Mutating a nanobody against Kutzneria LigA

The target was the LigA protein from Kutzneria, or possibly a single domain of it. The modelled site spanned several helices and a neighbouring stretch of β-strand, with loops at its edges. The binder was a nanobody (VHH), numbered here sequentially along its chain and not by an antibody scheme.

Target sequence: MTGSHLTVDVAHHGRAAIVRLAGEIGLRTVGHLRSALLKCLADEPSGVVVELDGTTVGAPIALGAFGTLARRAAEWPGVLVALAVSDGTVRDLLRRTALDEAVPTFSTVAEAVRALGTMPERQHAVMELPAEIASAARARRFVNDTCEGWNVDGLCEDACLVASELVENAVHHARSQALLRLDLSRGILTISVRDDAPAPPRRHTVGTAPTGGRGMYIVDVIARAWGYAPTWAGGKVVWAVLSDGA

Starting nanobody: QVQLVESGGGLVQTGDSLRLSCAASGRTFSIDMMGWFRQAPGKERELVAAINLFDGSPYYADFAKGRFTISRDNAKNMLYLRMSSLKPEDTAVYYCAAADMFMSPSKANGYDYWGQGTQVTVSS

Here is the predicted structure of the unmutated complex.
Amino acid sequence: MTGSHLTVDVAHHGRAAIVRLAGEIGLRTVGHLRSALLKCLADEPSGVVVELDGTTVGAPIALGAFGTLARRAAEWPGVLVALAVSDGTVRDLLRRTALDEAVPTFSTVAEAVRALGTMPERQHAVMELPAEIASAARARRFVNDTCEGWNVDGLCEDACLVASELVENAVHHARSQALLRLDLSRGILTISVRDDAPAPPRRHTVGTAPTGGRGMYIVDVIARAWGYAPTWAGGKVVWAVLSDGA
Amino acid sequence: QVQLVESGGGLVQTGDSLRLSCAASGRTFSIDMMGWFRQAPGKERELVAAINLFDGSPYYADFAKGRFTISRDNAKNMLYLRMSSLKPEDTAVYYCAAADMFMSPSKANGYDYWGQGTQVTVSS
């Protein structure tokens, strides 16, 4: 209904997401566009190509969504975003708004995919956790074992704390199963928890329990960056990026 | 471009309350997050409170919990910080900030737009 003027179709080329847009990009559709693009990132693709050939631009300021997406994608999941457009009209708008300086722009999807290049393989580990009190403890053991196996002991303590808080948020506040995922690439460890609840992660409200339920403040202190994204299934993923800074 | 203008600072006594306001203008439809930061002399700028503009969820620094409330008025493009039970250690310049995307609300370098600041001084 609200997105009736812009459709989003997602295909894949290897692990890269190819997002084909059709319809109008403007003030009434930018919310839908942003949500769809964030959902694509939630699947942790190796890169994103946005194809614009099927679009018209009703409000050029809405194109800023692509620059914002590229900046977000660089933090998590740590991938490049590129635009593909052969249409002279839309391409001219990208130039006039200087968006082509912020986001790599190519004439074809094939050129854009090739420019994303070969991304380093990432190691990942996944654990499904039920909506139970014990799940945070299970998450900590899983993280500890994984960090040992990946030889990233320097990040292990912080990763356990972060994973515990993310899982507790999903299990306690969202009352949801949690899919815990760890990714390691180029010394950067990413922790993410997917759940079935669309509401953003919450901090513990003041004046309730004497202990526990610290919410996201520990994540906010420890992580280099953290955020959340909606998923195609209607829930969310909450993610945190750790690096040793050394 | 987003412009932010703070108001409502001033000199108050310990125990007083004060409400800061921040007027936002420009392409405000594109911002996901706003917050209040403070900077005391000789200290780094630190988060006081932030709010997710998509769903209204607030995030508070530990020192602010129970004493400060962040809120917004979408119709007026206004962000507020109600501060109660003020202490001398709350003396600082308070800044309004905004970001295009919600990410790491406590980290100042994640915010894209900043106001000029308003001084709050709490006397004993």
């Amino acid at each position: 209904m609200t997105g009736s003027h812009l459709t989003v179709d997602v295909a894949h080329h290897g692990r890269a997401a190819i997002v084909r847009l059709a319809g109008e990009i403007g003030l009434r559709t930018v919310g839908h566009l942003r949500s769809a693009l964030l959902k694509c990132l939630a699947d942790e693709p190796s890169g994103v190509v946005v194809e614009l050939d099927g679009t018209t631009v009703g409000a050029p300021i809405a194109l800023g969504a692509f620059g914002t997406l590229a900046r977000r994608a660089a933090e998590w999941p740590g991938v490049l975003v590129a635009l593909a457009v052969s249409d002279g009209t839309v391409r001219d708008l990208l130039r006039r708004t200087a968006l082509d300086e912020a986001v790599p722009t190519f004439s074809t999807v094939a050129e854009a995919v090739r420019a994303l290049g070969t991304m380093p393989e990432r190691q990942h580990a996944v654990m499904e956790l039920p909506a139970e009190i014990a799940s945070a403890a299970r998450a900590r053991r899983f993280v500890n074992d994984t960090c040992e196996g990946w030889n990233v002991d320097g990040l292990c303590e912080d990763a356990c704390l972060v994973a515990s808080e993310l899982v507790e948020n999903a299990v306690h506040h969202a009352r949801s199963q949690a899919l815990l995922r760890l990714d390691l690439s180029r010394g950067i460890l990413t922790i993410s928890v997917r759940d079935d609840a669309p509401a953003p992660p919450r901090r513990h409200t003041v004046g309730t329990a004497p202990t526990g339920g610290r919410g996201m403040y520990i994540v906010d202190v420890i992580a280099r960056a953290w955020g959340y994204a909606p998923t195609w299934a209607g829930g969310k993923v909450v993610w945190a990026v750790l690096s040793d800074g050394a | 471009q987003v412009q932010l203008v703070e108001s409502g600072g001033g000199l108050v006594q310990t125990g007083d309350s004060l409400r800061l306001s921040c007027a936002a203008s420009g392409r405000t439809f594109s911002i996901d997050m706003m917050g209040w930061f403070r900077q005391a002399p000789g200290k780094e700028r630190e988060l006081v409170a932030a709010i997710n503009l998509f769903d209204g969820s607030p995030y508070y620094a530990d020192f602010a919990k129970g004493r400060f409330t962040i809120s917004r008025d979408n119709a007026k493009n206004m962000l507020y910080l109600r501060m109660s039970s003020l202490k001398p250690e709350d003396t600082a310049v308070y800044y309004c900030a905004a970001a295009d995307m919600f990410m790491s609300p406590s980290k100042a370098n994640g915010y894209d737009y900043w106001g000029q600041g308003t001084q709050v001084t709490v006397s004993s």

All structures were computed, and each change in binding reflects how a structure prediction model rated that variant's interface, with nothing measured. Each mutant was built on the running best and compared with it.

At the start, the nanobody's CDR1 lay against target Leu27, Arg34 and Ile61. CDR2 reached target Pro200, Arg203, Trp226 and Tyr228, while CDR3 ran along the strand carrying Trp226 and met Arg72, Glu75 and Asp220.

The first mutant combined F29W in CDR1 with P105V in CDR3. Phe29 had rested on target Leu27 and Ile61, and Pro105 on target Asp220 and Trp226. Computed binding went down sharply. The model could not place the mutant reliably, so there were no new contacts to read. Tryptophan may have been too bulky, or valine may have loosened a loop that proline held in shape.

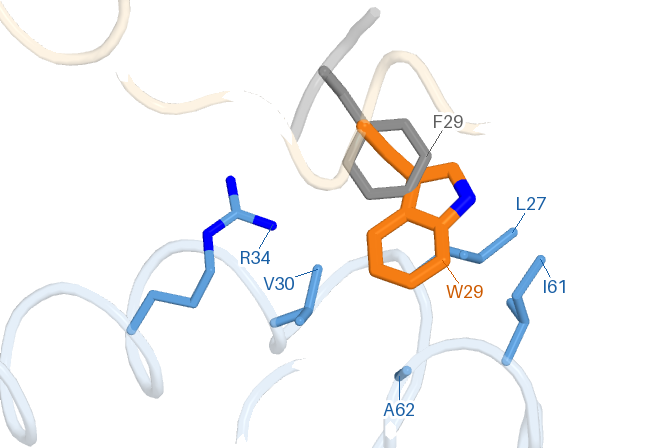
F29W near target Leu27, Val30, Arg34, Ile61 and Ala62, with the old side chain in gray, the new one in orange and target residues in blue. Throughout, dashed lines are the polar contacts of just the one model drawn; the text counts only contacts that most of the models share.

Next came F29M with M101K, replacing the ring that touched target Leu27 and Ile61 and a CDR3 methionine that lay against target Arg72. This pair also took computed binding far down and left the docking uncertain. A lysine beside that arginine would bring positive charges together, a plausible cost, though the loss of the Phe29 ring could also have mattered.

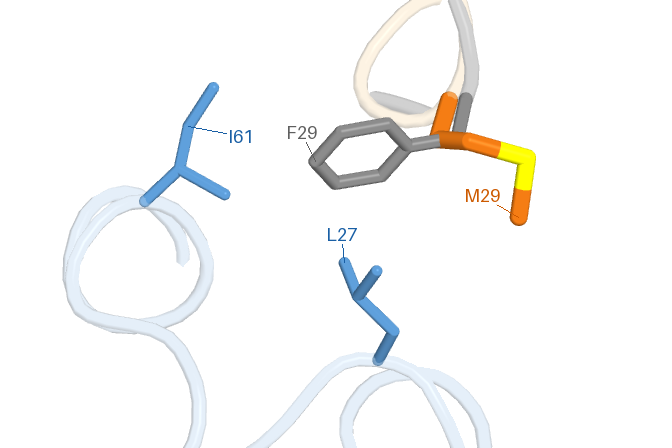
F29M, overlaid on the earlier design's pose, beside target Leu27 and Ile61.

F29W was then paired with Y59R in CDR2. Phe29 had its hydrophobic contacts with target Leu27 and Ile61, and Tyr59 sat against target Arg203 and Trp226. Computed binding went down, with no dependable binding geometry. Arginine at 59 may have been repelled by Arg203, but its effect could not be separated from that of the tryptophan.

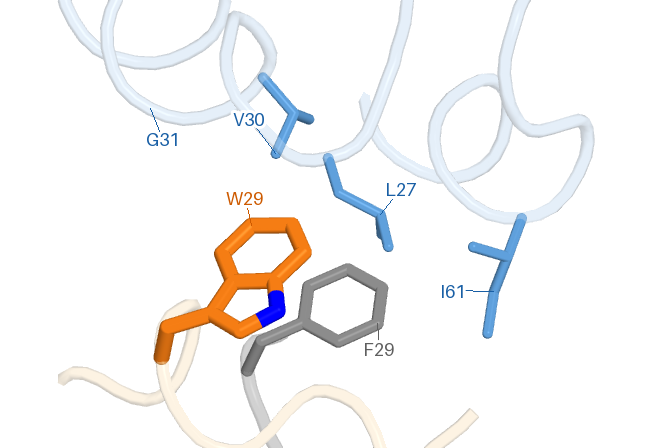
F29W among target Leu27, Val30, Gly31 and Ile61.

Another mutant joined Y59R, at that same contact with target Arg203 and Trp226, to S104D in CDR3. Ser104 had been hydrogen bonded to the backbone of target Trp226 through both its own backbone and its hydroxyl. The drop in computed binding was large, and the model settled on no clear arrangement. Aspartate cannot donate a hydrogen bond as serine does, and it might have been repelled by nearby target Asp220, so either mutation could have been costly.

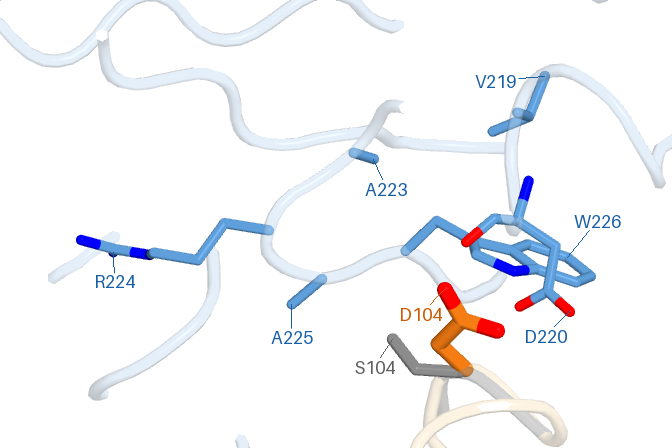
S104D, superimposed on the earlier pose, with target Asp220 and Ala223 through Trp226.

D32N and P105A were tested together. Asp32 in CDR1 had formed a salt bridge with target Arg34, and Pro105 had nestled against target Asp220 and Trp226. Computed binding went down steeply, and the placement was again unreliable. Asparagine gives up the charge needed for the salt bridge, and alanine gives up proline's ring and rigidity. Either loss might explain the result.

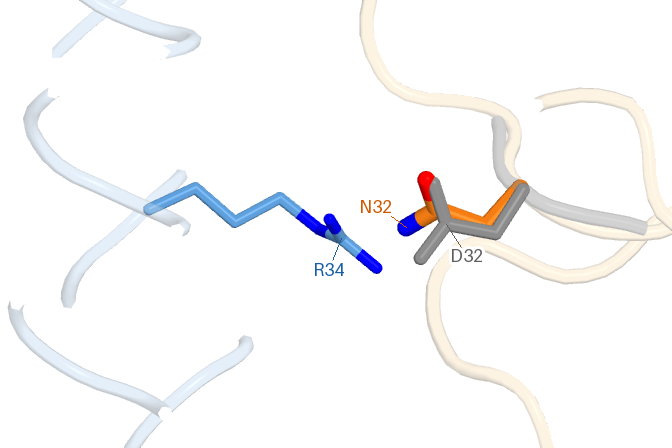
D32N opposite target Arg34, drawn on the earlier design's pose.

S104I was made alone, at the serine bonded to the backbone of target Trp226. It was enough to send computed binding far down, leaving no trustworthy complex. With the main chains this close, there was probably little room for a branched side chain, and isoleucine has no hydroxyl to replace the lost bond.

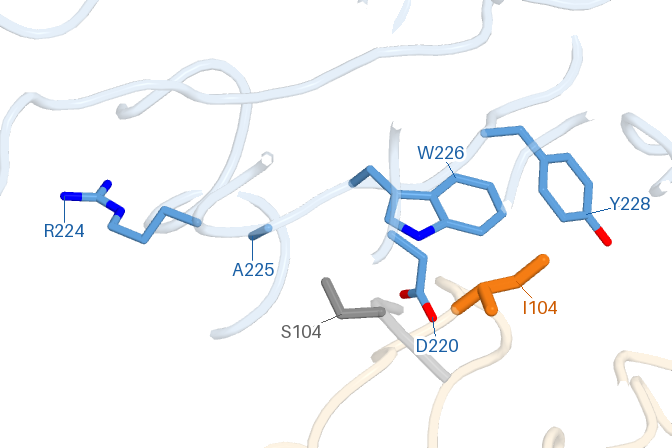
S104I on the earlier pose, near target Asp220, Arg224, Ala225, Trp226 and Tyr228.

The following mutant carried D55F in CDR2 and F102P in CDR3. Asp55 had touched target Pro200, and Phe102 had lain against the rings of target Trp226 and Tyr228. Computed binding fell, and the model was unsure where the nanobody sat. Proline would remove the aromatic contact and constrain the backbone close to Ser104, a likely cost, although D55F was never tested separately.

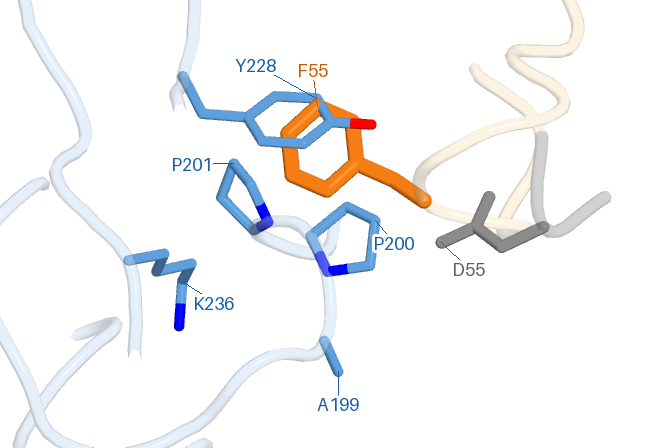
D55F, laid over the earlier pose, near target Pro200, Pro201 and Tyr228.

S106R changed a CDR3 serine whose backbone and side chain both hydrogen bonded to target Asp220. Computed binding went down. No reliable pose emerged to show whether a salt bridge could form. Arginine complements aspartate in charge, but it was probably too long for a partner already within reach of a serine.

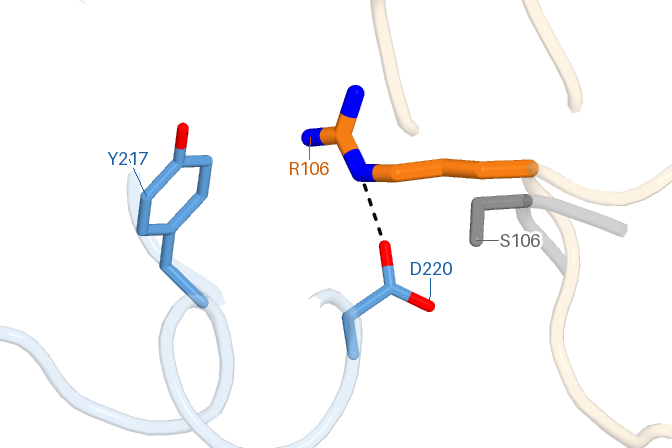
S106R beside target Tyr217 and Asp220.

F29S was combined with S104I, changing the residue on target Leu27 and Ile61 and the one bonded to the Trp226 backbone. Once more computed binding dropped a long way, without a credible docking. S104I had produced a large drop alone, so this said little about serine at 29.

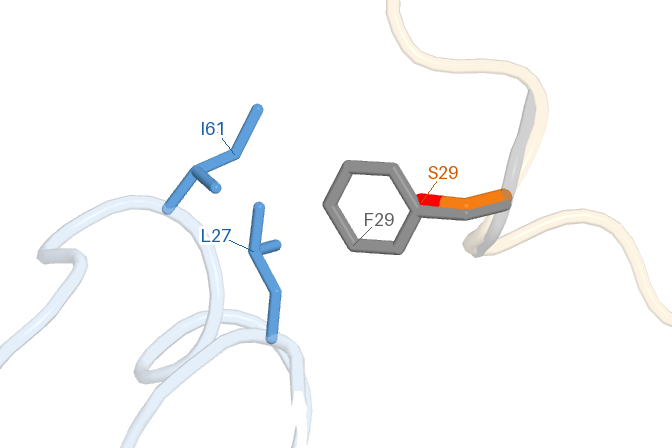
F29S with target Leu27 and Ile61, shown on the earlier design's pose.

The same two positions, facing target Leu27 and Ile61 and the Trp226 backbone, then received F29K and S104A. A large fall in computed binding followed, and the pose stayed unresolved. Alanine is small enough to fit, so the missing hydroxyl may have mattered, but a charged lysine on a hydrophobic patch was an equally plausible cause.

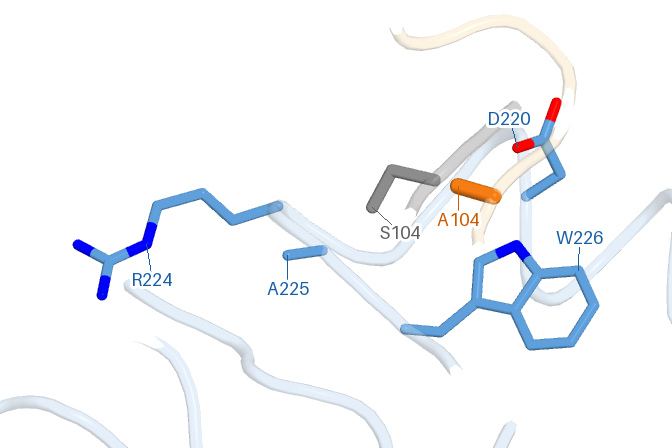
S104A next to target Asp220, Arg224, Ala225 and Trp226.

Y59W was tested alone, replacing the tyrosine that lay against target Arg203 and Trp226. Computed binding went up by a wide margin, and this mutant became the running best. Trp59 kept both contacts and also reached target Met216 and Asp220. The broader ring probably filled this recess better while offering a flat face to the arginine. A preference for an aromatic ring here would also fit the declines in both Y59R mutants.

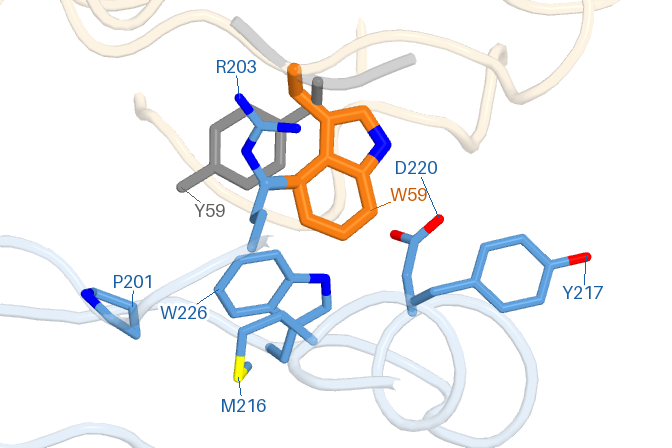
Y59W among target Pro201, Arg203, Met216, Tyr217, Asp220 and Trp226.

With Trp59 in place, the next mutant added S30L in CDR1 and N109R in CDR3. Ser30 had only grazed target Arg34, and Asn109 had no consistent partner. Computed binding rose, and both mutations were carried forward. Leu30 rested on target Gly64, Arg109 hydrogen bonded to the backbone of target Arg224, and the nanobody's Phe29 gained a contact with target Ala62. The longer side chains seemed to reach surface that had gone unused, though neither could be credited alone.

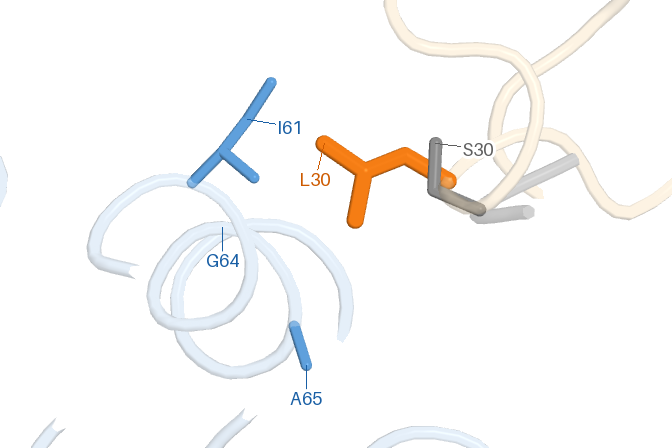
S30L near target Ile61, Gly64 and Ala65.

F54I in CDR2 and M101F in CDR3 followed. In the running best, Phe54 touched target Ser35, and Met101 touched target Arg71 and Arg72. Computed binding went up again, making this the new running best. Ile54 met target Tyr228, and Phe101 settled among target Arg34, Leu38, Thr68, Leu69 and Arg72. The nanobody also shifted. Its Asp100 gained hydrogen bonds to target Arg34 and Thr68, its Leu30 moved from target Gly64 to Val30, and its Phe29 left target Ile61 and Ala62. The ring at 101 plausibly filled a pocket between helices, lined by leucines and arginine stems, but Ile54 and the shift could have shared in the gain.

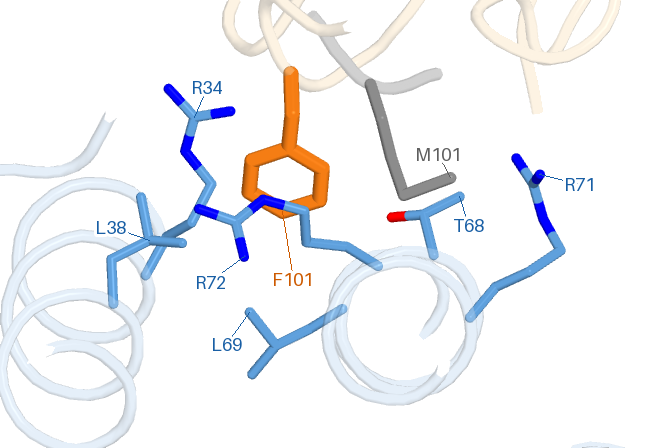
M101F surrounded by target Arg34, Leu38, Thr68, Leu69, Arg71 and Arg72.

F101V and K107F were then made in CDR3. Phe101 had occupied that pocket, and Lys107 had hydrogen bonded to the backbone of target Asp220, Val221 and Ala223. Computed binding went down heavily, so neither was kept. Val101 touched only target Arg72, and Phe107 merely leaned on target Asp220. The pose moved, bringing CDR1 back toward target Ile61, Gly64 and Ala65, while Ile54 lost target Tyr228 and Asp100 lost target Arg34. Valine was probably too short for the pocket, and phenylalanine could not supply lysine's hydrogen bonds, so both may have contributed.

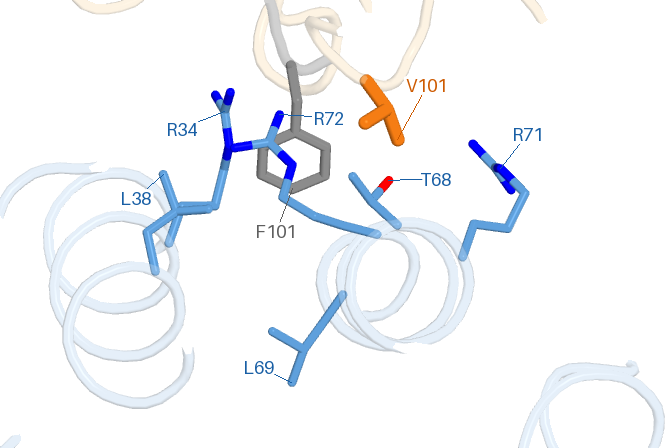
F101V with target Arg34, Leu38, Thr68, Leu69, Arg71 and Arg72.

The best design overall carried S30L, F54I, Y59W, M101F and N109R. Its computed binding was far above that of the start, and its interface was predicted with confidence.

Final nanobody: QVQLVESGGGLVQTGDSLRLSCAASGRTFLIDMMGWFRQAPGKERELVAAINLIDGSPWYADFAKGRFTISRDNAKNMLYLRMSSLKPEDTAVYYCAAADFFMSPSKARGYDYWGQGTQVTVSS

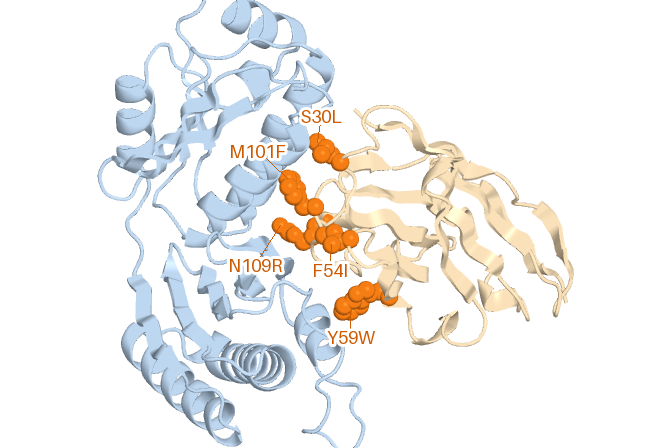
The final complex, with the target in pale blue, the nanobody in pale orange and the side chains that differ from the start as orange spheres.

For this target, the predictions favored large aromatic side chains in two recesses. The best-supported was tryptophan at binder position 59, against target Arg203, Met216, Tyr217, Asp220 and Trp226. The other was phenylalanine at 101, beside target Leu38 and Leu69. Along the strand they favored small hydroxyl side chains, with Ser104 bonding to the target's Trp226 backbone and Ser106 to its Asp220. Isoleucine at 104 and arginine at 106 each lowered computed binding alone.

Evidence for the rest came from combined mutations or contacts alone. The favored design kept Phe102 and Pro105 against target Trp226, used hydrophobic Phe29 and Leu30 on target Val30 and Ile54 on target Tyr228, and directed Lys107 at the target backbone. It paired binder Asp32 with target Arg34, binder Asp112 with target Arg71, and binder Arg109 with target Glu75, despite a like charge from target Arg224 nearby. With the same caution, the predictions argued against positive charges at 59 or 101 beside the target's arginines, a short side chain at 101, and giving up the ring at 29, the proline at 105 or the charges at 32 and 107.